# Binding a HEAT repeat protein, edit by edit

The target is a HEAT repeat domain-containing protein from Bacteroides graminisolvens, or possibly one domain of it.

Target sequence: MNWIASEDEFTQICGYLTIARLLMKKGAMDDSAANELLDQAMTAVLAGSYNVRNAAGLALRKFMEHSEEQCFQVCRLVEELENSKDEREQYLYTLVRDVASTF

The site is a helical surface where nonpolar target residues, including W3, F10, I13, C14, L17 and L58, lie alongside polar N51 and N54 and positively charged R21 and K62. The binder is a 79-residue minibinder.

Starting sequence: SLAIFEDDEFLGKLLEAVDVYEAEDTPDEKLEALKEYVNNSDLTEEQRKFLNGFIKAIEENKGDISFLALFSAGKKALN

Co-folded model of the target and the binder:
Amino acid sequence: MNWIASEDEFTQICGYLTIARLLMKKGAMDDSAANELLDQAMTAVLAGSYNVRNAAGLALRKFMEHSEEQCFQVCRLVEELENSKDEREQYLYTLVRDVASTF
Amino acid sequence: SLAIFEDDEFLGKLLEAVDVYEAEDTPDEKLEALKEYVNNSDLTEEQRKFLNGFIKAIEENKGDISFLALFSAGKKALN
């Protein structure tokens, strides 16, 4: 997880892409690691650089795609953002709802 | 400042390219599969340069190369 906490933009992007790849290969992630990922990735989507936002968004998509339970976990976290006027909060909400619609 | 990462769909294509590469058994099959993926993908010129960096790095190393090393090679190819 040190990569996604880095001050270097490319290192952050690589970190999120590495996590996304691990999730695509259906690797297990314990609850502590999952909660840390969600906290950092949502922060990156809402407040990170544009490029880091996109990489974190992909990691979130792959986390949700891993199981229906994980998808609902993220849906509950963004439930209050549905009518937000903030552009980044709407981006996050739309991303999550788009993945959820495939279940 | 890597503007190619502004394209959300391209990030998915990067992961697919690695998966296509890793699905094959021999180095030659791995490389050919990646080349076919790049040729068949709808990519901008910069995106294609980035993935051609992957191909060059794999050719030069003649074997297994880490995910991080692939991304570093792609970044170098843009410059």

All structures and outcomes here are computed rather than measured, so read every binding effect as a prediction. Each mutant makes two edits to the working design, the best binder so far, and is compared with it.

## Mutant 1: E22->Y and S72->N

Where does this mutant land relative to the working design? Far below it in predicted binding.

Binder E22, in helix 2, forms salt bridges with target R21 and K25, while binder S72, in helix 5, only grazes target F10. Tyrosine removes a charge and asparagine adds polar bulk. The mutant cannot be placed reliably on the target, so neither edit can be singled out.

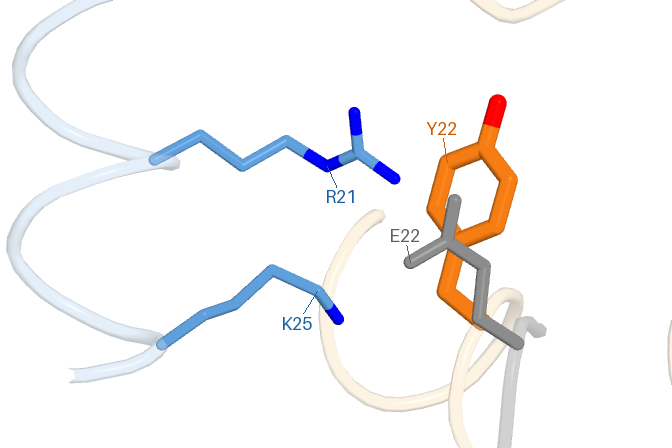
E22->Y overlaid on the earlier pose near target R21 and K25, with the old side chain gray, the new one orange and target residues blue. The close-ups each come from a single predicted structure, whose polar contacts are dashed; the discussion ignores those that don't recur across predictions.

## Mutant 2: A3->N and L68->D

Does this pair outperform the working design? No, it is predicted to underperform badly.

Binder A3, in helix 1, hardly reaches target N51, but binder L68, in helix 5, rests against target W3 and C14. Putting a charge on that nonpolar patch is the likelier problem, though no dependable pose confirms it.

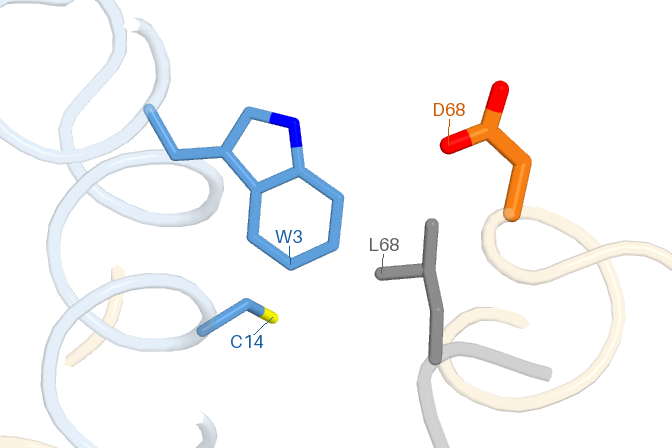
L68->D overlaid on the earlier pose beside target W3 and C14.

## Mutant 3: E6->N and F67->D

Would these edits strengthen the binder's grip? Yes, predicted binding improves, and both enter the working design.

In helix 5, binder F67 lies against target L17, T18 and R21; D67 trades that packing for a salt bridge with R21. In helix 1, binder N6 keeps the backbone hydrogen bond to target N54 but gives up contact with target Y50. Elsewhere, binder L15 gains packing against target R21, while binder L2 and F5 lose backbone hydrogen bonds. The new charge pair is a plausible source of the gain, but neither edit is tested alone.

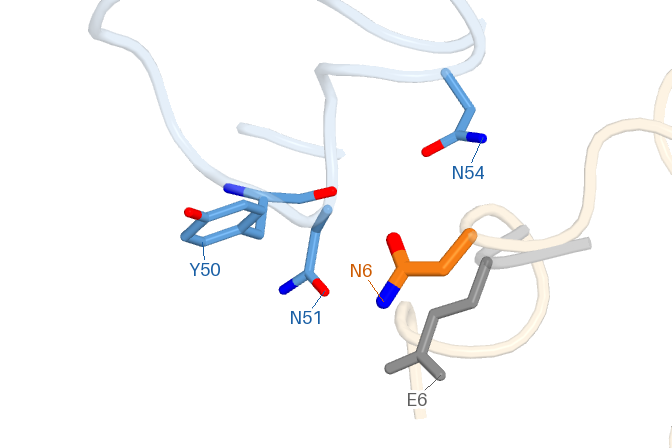
E6->N with target Y50, N51 and N54.

## Mutant 4: F5->V and N6->D

What happens to binding with these helix 1 edits? It is predicted to fall sharply.

Binder F5 covers target F10 and I13, which the shorter valine may not reach. Aspartate adds a charge where binder N6 makes its backbone hydrogen bond to target N54. Either could contribute, and the new contacts are uncertain.

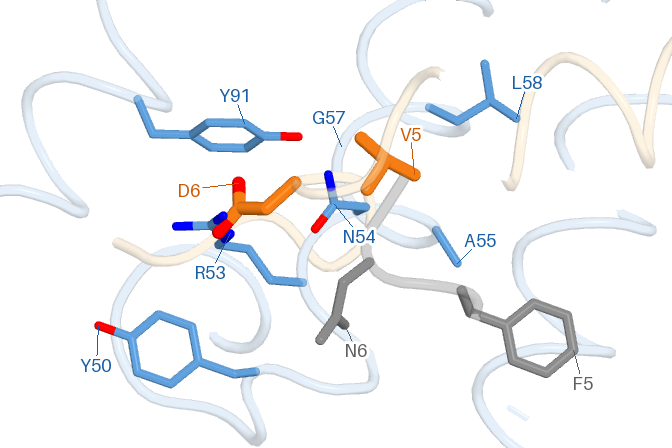
F5->V and N6->D overlaid on the earlier pose, with target residues including Y50, N54 and L58.

## Mutant 5: V18->E and S72->L

True or false: this pair strengthens binding? False; modeled binding is much weaker.

Binder V18, in helix 2, leans on target R21. Glutamate might seem a natural partner, but arginine also has a hydrocarbon stem that may suit valine better. Leucine at binder position 72 could also crowd target F10. No trustworthy pose settles the matter.

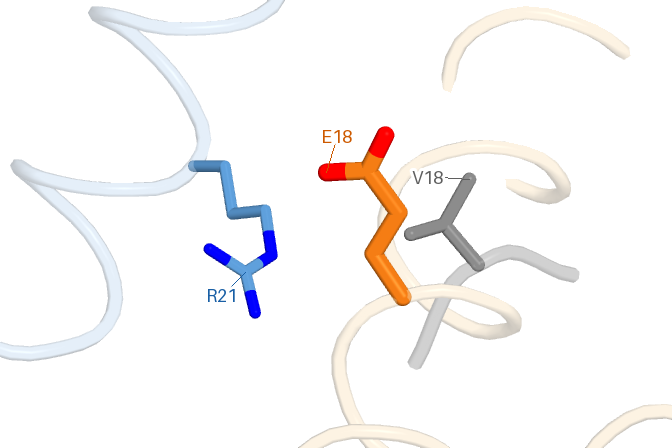
V18->E beside target R21.

## Mutant 6: L11->I and D67->N

Is this mutant expected to keep, gain or lose binding? It is expected to lose a great deal.

Binder L11, in helix 2, fits against target N54 and A55, and isoleucine branches closer to the backbone. Asparagine resembles binder D67 but lacks the charge for a salt bridge with target R21. Both edits look conservative, yet together they leave no convincing pose.

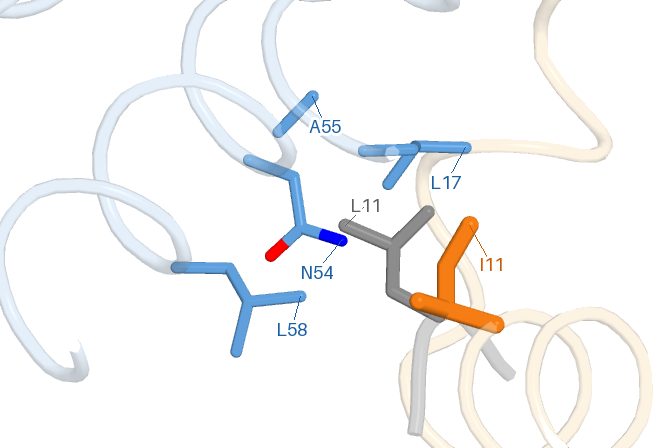
L11->I among target L17, N54, A55 and L58.

## Mutant 7: L15->Q and D67->E

Where does this pair place against the working design? Far lower in predicted binding, with its pose unresolved.

Binder L15, in helix 2, contacts target L17, R21 and L58, a largely hydrocarbon surface that may suit glutamine poorly. Glutamate keeps the charge of binder D67, but its extra length could misalign the bridge to target R21.

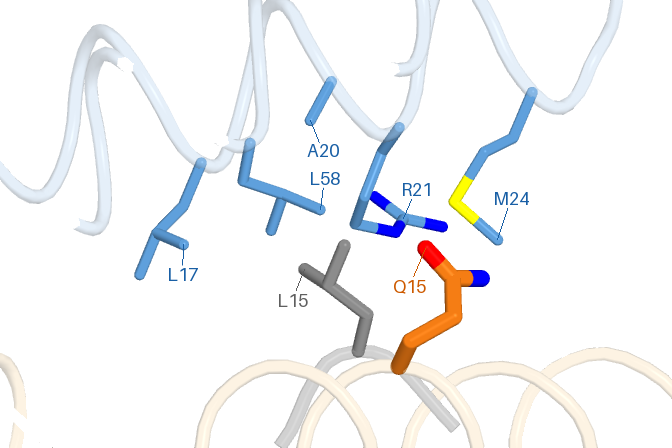
L15->Q overlaid on the earlier pose among target L17, A20, R21, M24 and L58.

## Mutant 8: N6->S and L15->Y

Is it fair to say this mutant outperforms the working design? No, its predicted binding is far poorer.

Both new residues find partners. Binder S6 touches and hydrogen bonds to target N54. Binder Y15 hydrogen bonds to the backbone of target L17 and meets target R21 and M24. However, leucine's packing against target L17 and L58 disappears, and binder D8 and L11 lose their contacts with target N54. The new hydrogen bonds apparently do not repay the disturbed fit.

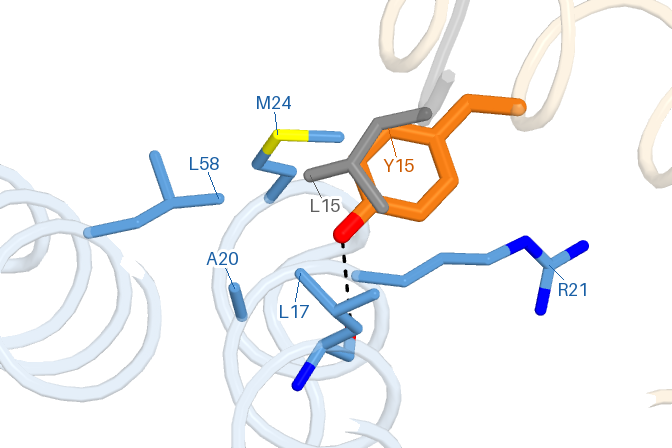
L15->Y with target L17, A20, R21, M24 and L58.

## Mutant 9: N6->E and A69->G

Would this pair tighten the grip? No, the modeled grip weakens greatly, and no clear pose emerges.

Binder position 6, beside target N54, returns to its starting glutamate. Binder A69 has no lasting target contact, but flexible glycine could destabilize helix 5, which carries binder D67, L68 and F71.

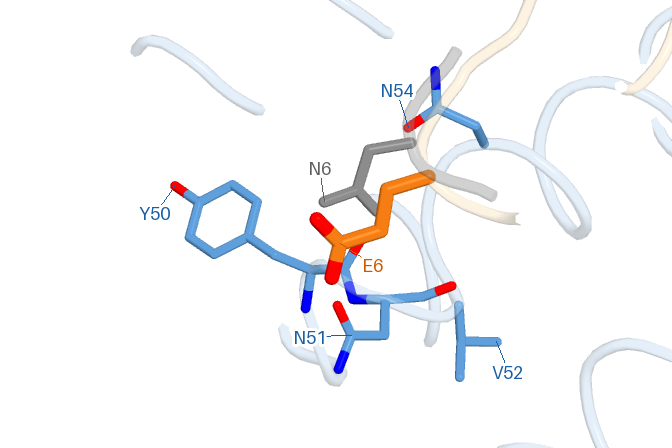
N6->E overlaid on the earlier pose near target Y50, N51, V52 and N54.

## Mutant 10: N6->L and E22->Q

How does binding respond to these edits? It decreases steeply in the prediction.

Leucine puts a nonpolar side chain near target N54, and glutamine removes the charge that pairs binder E22 with target R21. Without a reliable pose, the cause stays open.

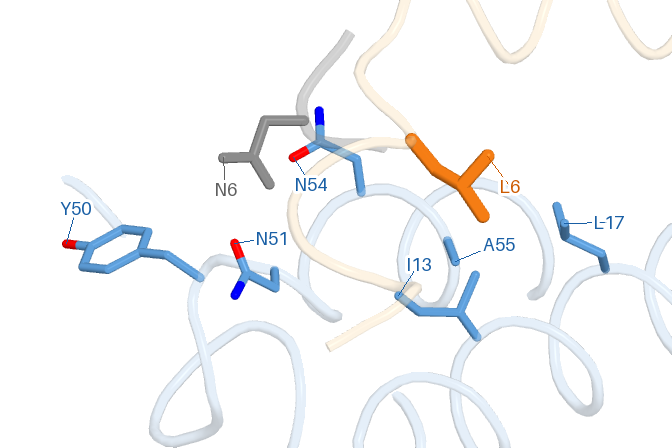
N6->L overlaid on the earlier pose, with target residues including Y50, N51 and N54.

## Mutant 11: L14->A and K75->N

True or false: these edits improve binding? False; it is predicted to be far weaker.

Binder L14, in helix 2, only brushes target L17, while binder K75, in helix 5, lies against target F10. The new placement is uncertain, but alanine may weaken the binder's own packing, and asparagine lacks lysine's long hydrocarbon stem for covering a ring.

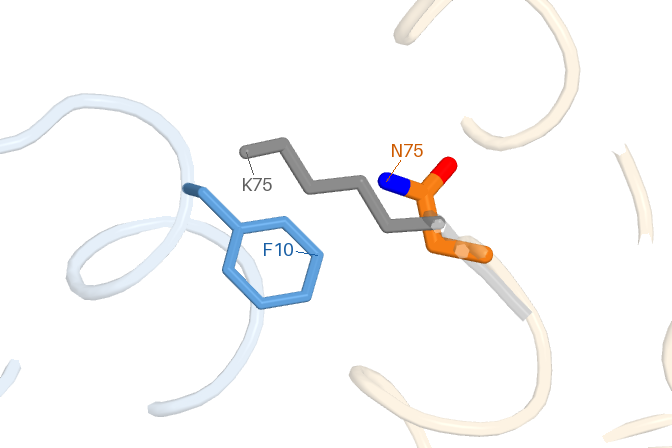
K75->N beside target F10.

## Mutant 12: V18->E and S72->F

Should we expect binding to be kept, gained or lost? Lost, by a wide predicted margin.

Glutamate again replaces the valine against target R21, and a bulky group again replaces the serine near target F10. As in mutant 5, the pose is unresolved, and misplaced charge cannot be separated from crowding as an explanation.

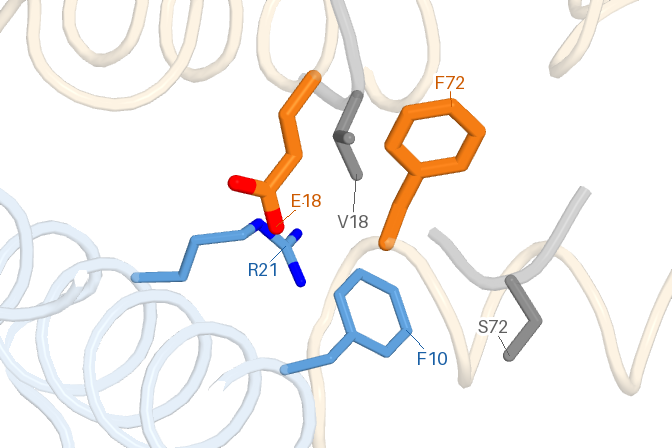
V18->E and S72->F overlaid on the earlier pose with target F10 and R21.

## Mutant 13: S41->Q and I65->S

Where do these loop edits land relative to the working design? Far beneath it in computed binding.

Neither binder residue touches the target consistently, and the mutant has no settled pose, so contacts do not explain the loss. Binder I65 might help support nearby helix 5.

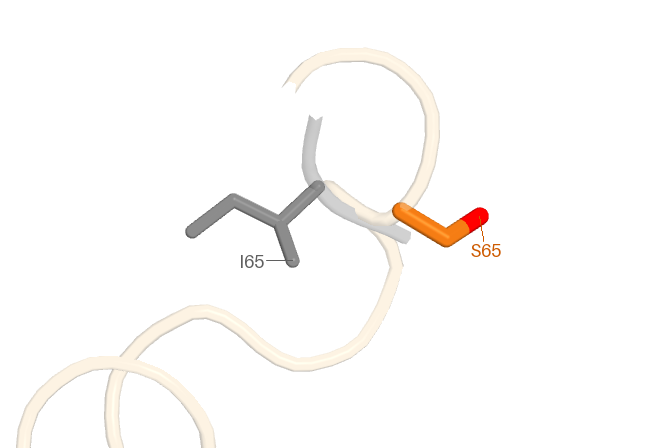
I65->S overlaid on the earlier pose, with no target residue close enough to draw.

## Mutant 14: L2->H and F71->I

Can we say this mutant beats the working design? No, it is predicted to fall far short.

Binder L2, in helix 1, meets target E9, F10 and N51. Binder F71, in helix 5, spans target F10, C14 and L17. Histidine is more polar than leucine, and isoleucine lacks a broad ring, so both may erode nonpolar packing, although the new contacts cannot be assigned.

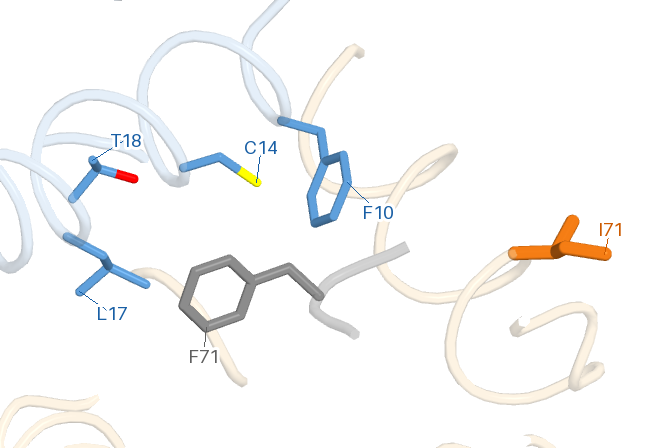
F71->I overlaid on the earlier pose among target F10, C14, L17 and T18.

## Mutant 15: G12->E and E22->Y

Would these helix 2 edits strengthen the hold on the target? Yes, modeled binding strengthens, and both are carried forward.

Binder G12 has no regular partner, whereas E12 lies against target L58 and forms a salt bridge with target K62. Binder Y22 replaces a salt bridge to target R21 with packing, and binder L15 gains contact with target A20 and M24. In exchange, binder D19 loses its bridge to target R21, and binder D8 its packing against target N54.

E22->Y also appears in mutant 1. Its companion edit and the surrounding design both differ here, so tyrosine's own contribution remains unknown.

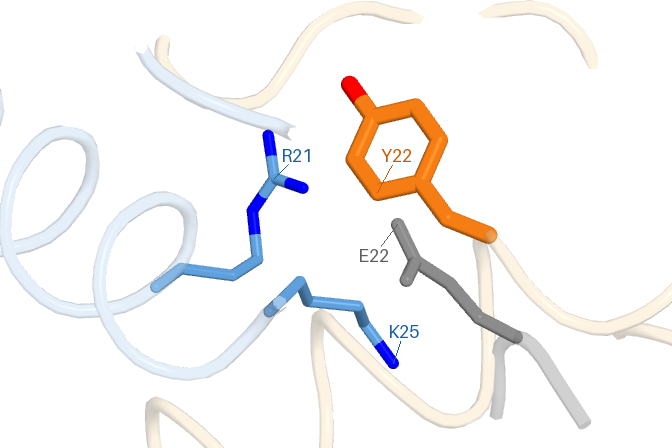
E22->Y beside target R21 and K25.

## Mutant 16: D19->P and L68->N

What becomes of binding with this pair? It is predicted to drop heavily, leaving no dependable pose.

Proline removes the salt bridge from binder D19 to target K25 and may distort helix 2. As in mutant 2, a polar residue replaces binder L68 against target W3 and C14, and the result again fits a patch that prefers a nonpolar partner.

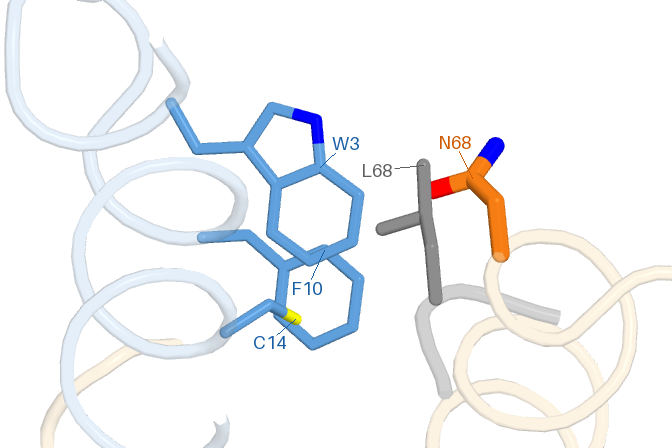
L68->N overlaid on the earlier pose near target W3, F10 and C14.

## Mutant 17: Y37->F and L78->I

True or false: this mutant binds more strongly? True in the prediction, and both edits join the working design.

Binder positions 37, in helix 3, and 78, in helix 5, make no persistent target contact before or after. Binder F71 even loses its packing against target F10. Contacts do not explain the gain; better packing within the binder is one possibility.

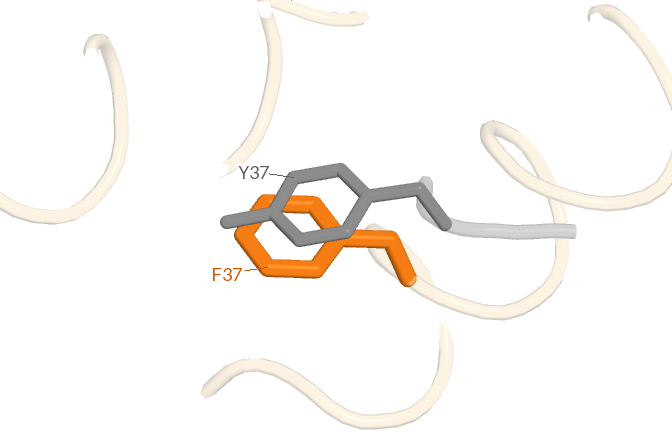
Y37->F, with no target residue near enough to show.

## Mutant 18: D64->E and A69->G

Is this pair likely to keep, gain or lose binding? A large loss is expected.

Neither binder D64, in a loop, nor A69 holds a target contact, and the mutant's placement is unclear. A69->G also accompanies the loss in mutant 9, which suggests, without proving, that helix 5 tolerates glycine poorly here.

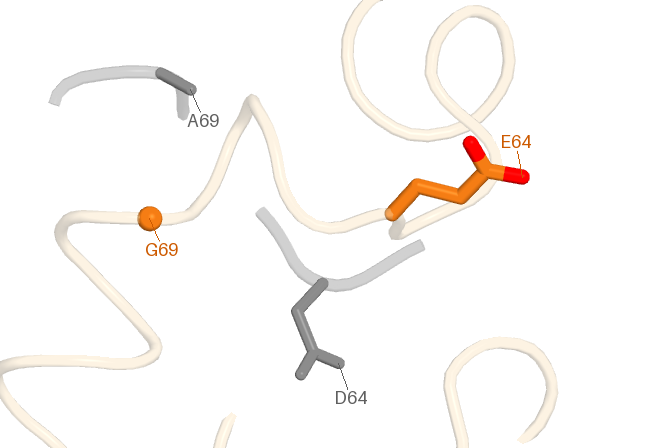
D64->E and A69->G overlaid on the earlier pose, with no target residue in drawing range.

## Mutant 19: F71->M and S72->N

Where does this mutant stand against the working design? Far below it in predicted binding, with no reliable pose.

Flexible methionine may cover target C14 and L17 less well than the ring of binder F71. Asparagine enlarges binder S72 near target F10. Every replacement of that serine accompanies a large loss, though always alongside another edit.

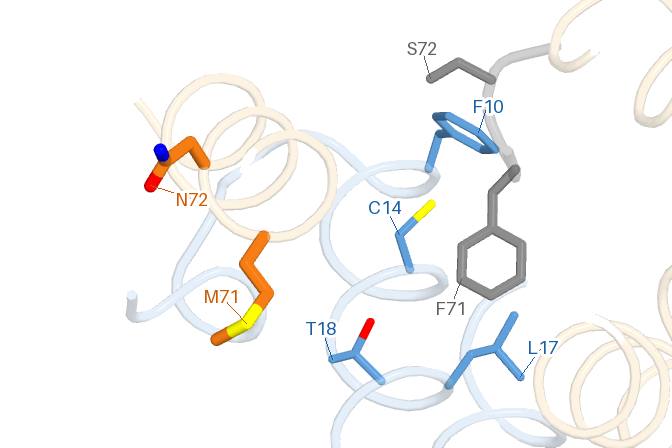
F71->M and S72->N overlaid on the earlier pose with target F10, C14, L17 and T18.

## The final design

Mutant 17 is the best overall, with predicted binding far better than that of the start. It carries E6->N, G12->E, E22->Y, Y37->F, F67->D and L78->I.

Final sequence: SLAIFNDDEFLEKLLEAVDVYYAEDTPDEKLEALKEFVNNSDLTEEQRKFLNGFIKAIEENKGDISDLALFSAGKKAIN

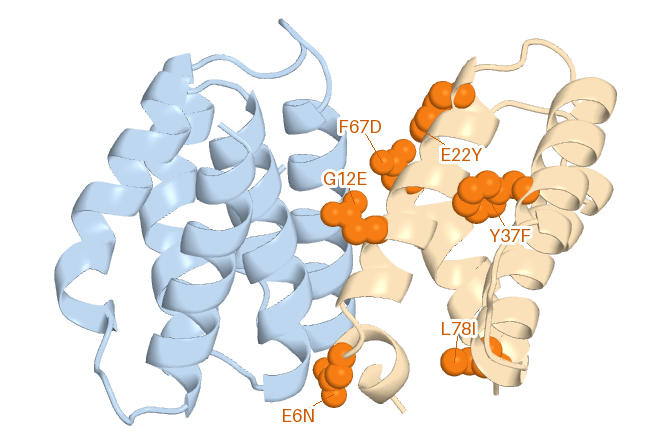
The final complex, with the target pale blue, the binder pale orange and side chains that differ from the start as orange spheres.

## What this target wants

The predictions favor a nonpolar center built from three binder helices. Binder L2 and F5 cover target F10, helped by binder K75. Binder L11, L15 and F71 surround target L17, and binder L68 covers target W3 and C14. The favored side chains are leucine at 2, 11, 15 and 68, phenylalanine at 5 and 71, and long lysine at 75.

Around that center, they favor well-placed acidic groups. Binder E12 pairs with target K62, binder D67 pairs with target R21 and hydrogen bonds to target T18, and binder D8 hydrogen bonds to target N54. Target R21 also accepts packing from binder L15, V18 and Y22, so its neighbors need not all be acidic.

The predictions argue against shrinking the nonpolar anchors or making them polar, altering the charge or length of binder D67, enlarging binder S72, or adding glycine or proline to the contact helices. Because all edits come in pairs, each single-position preference remains an inference.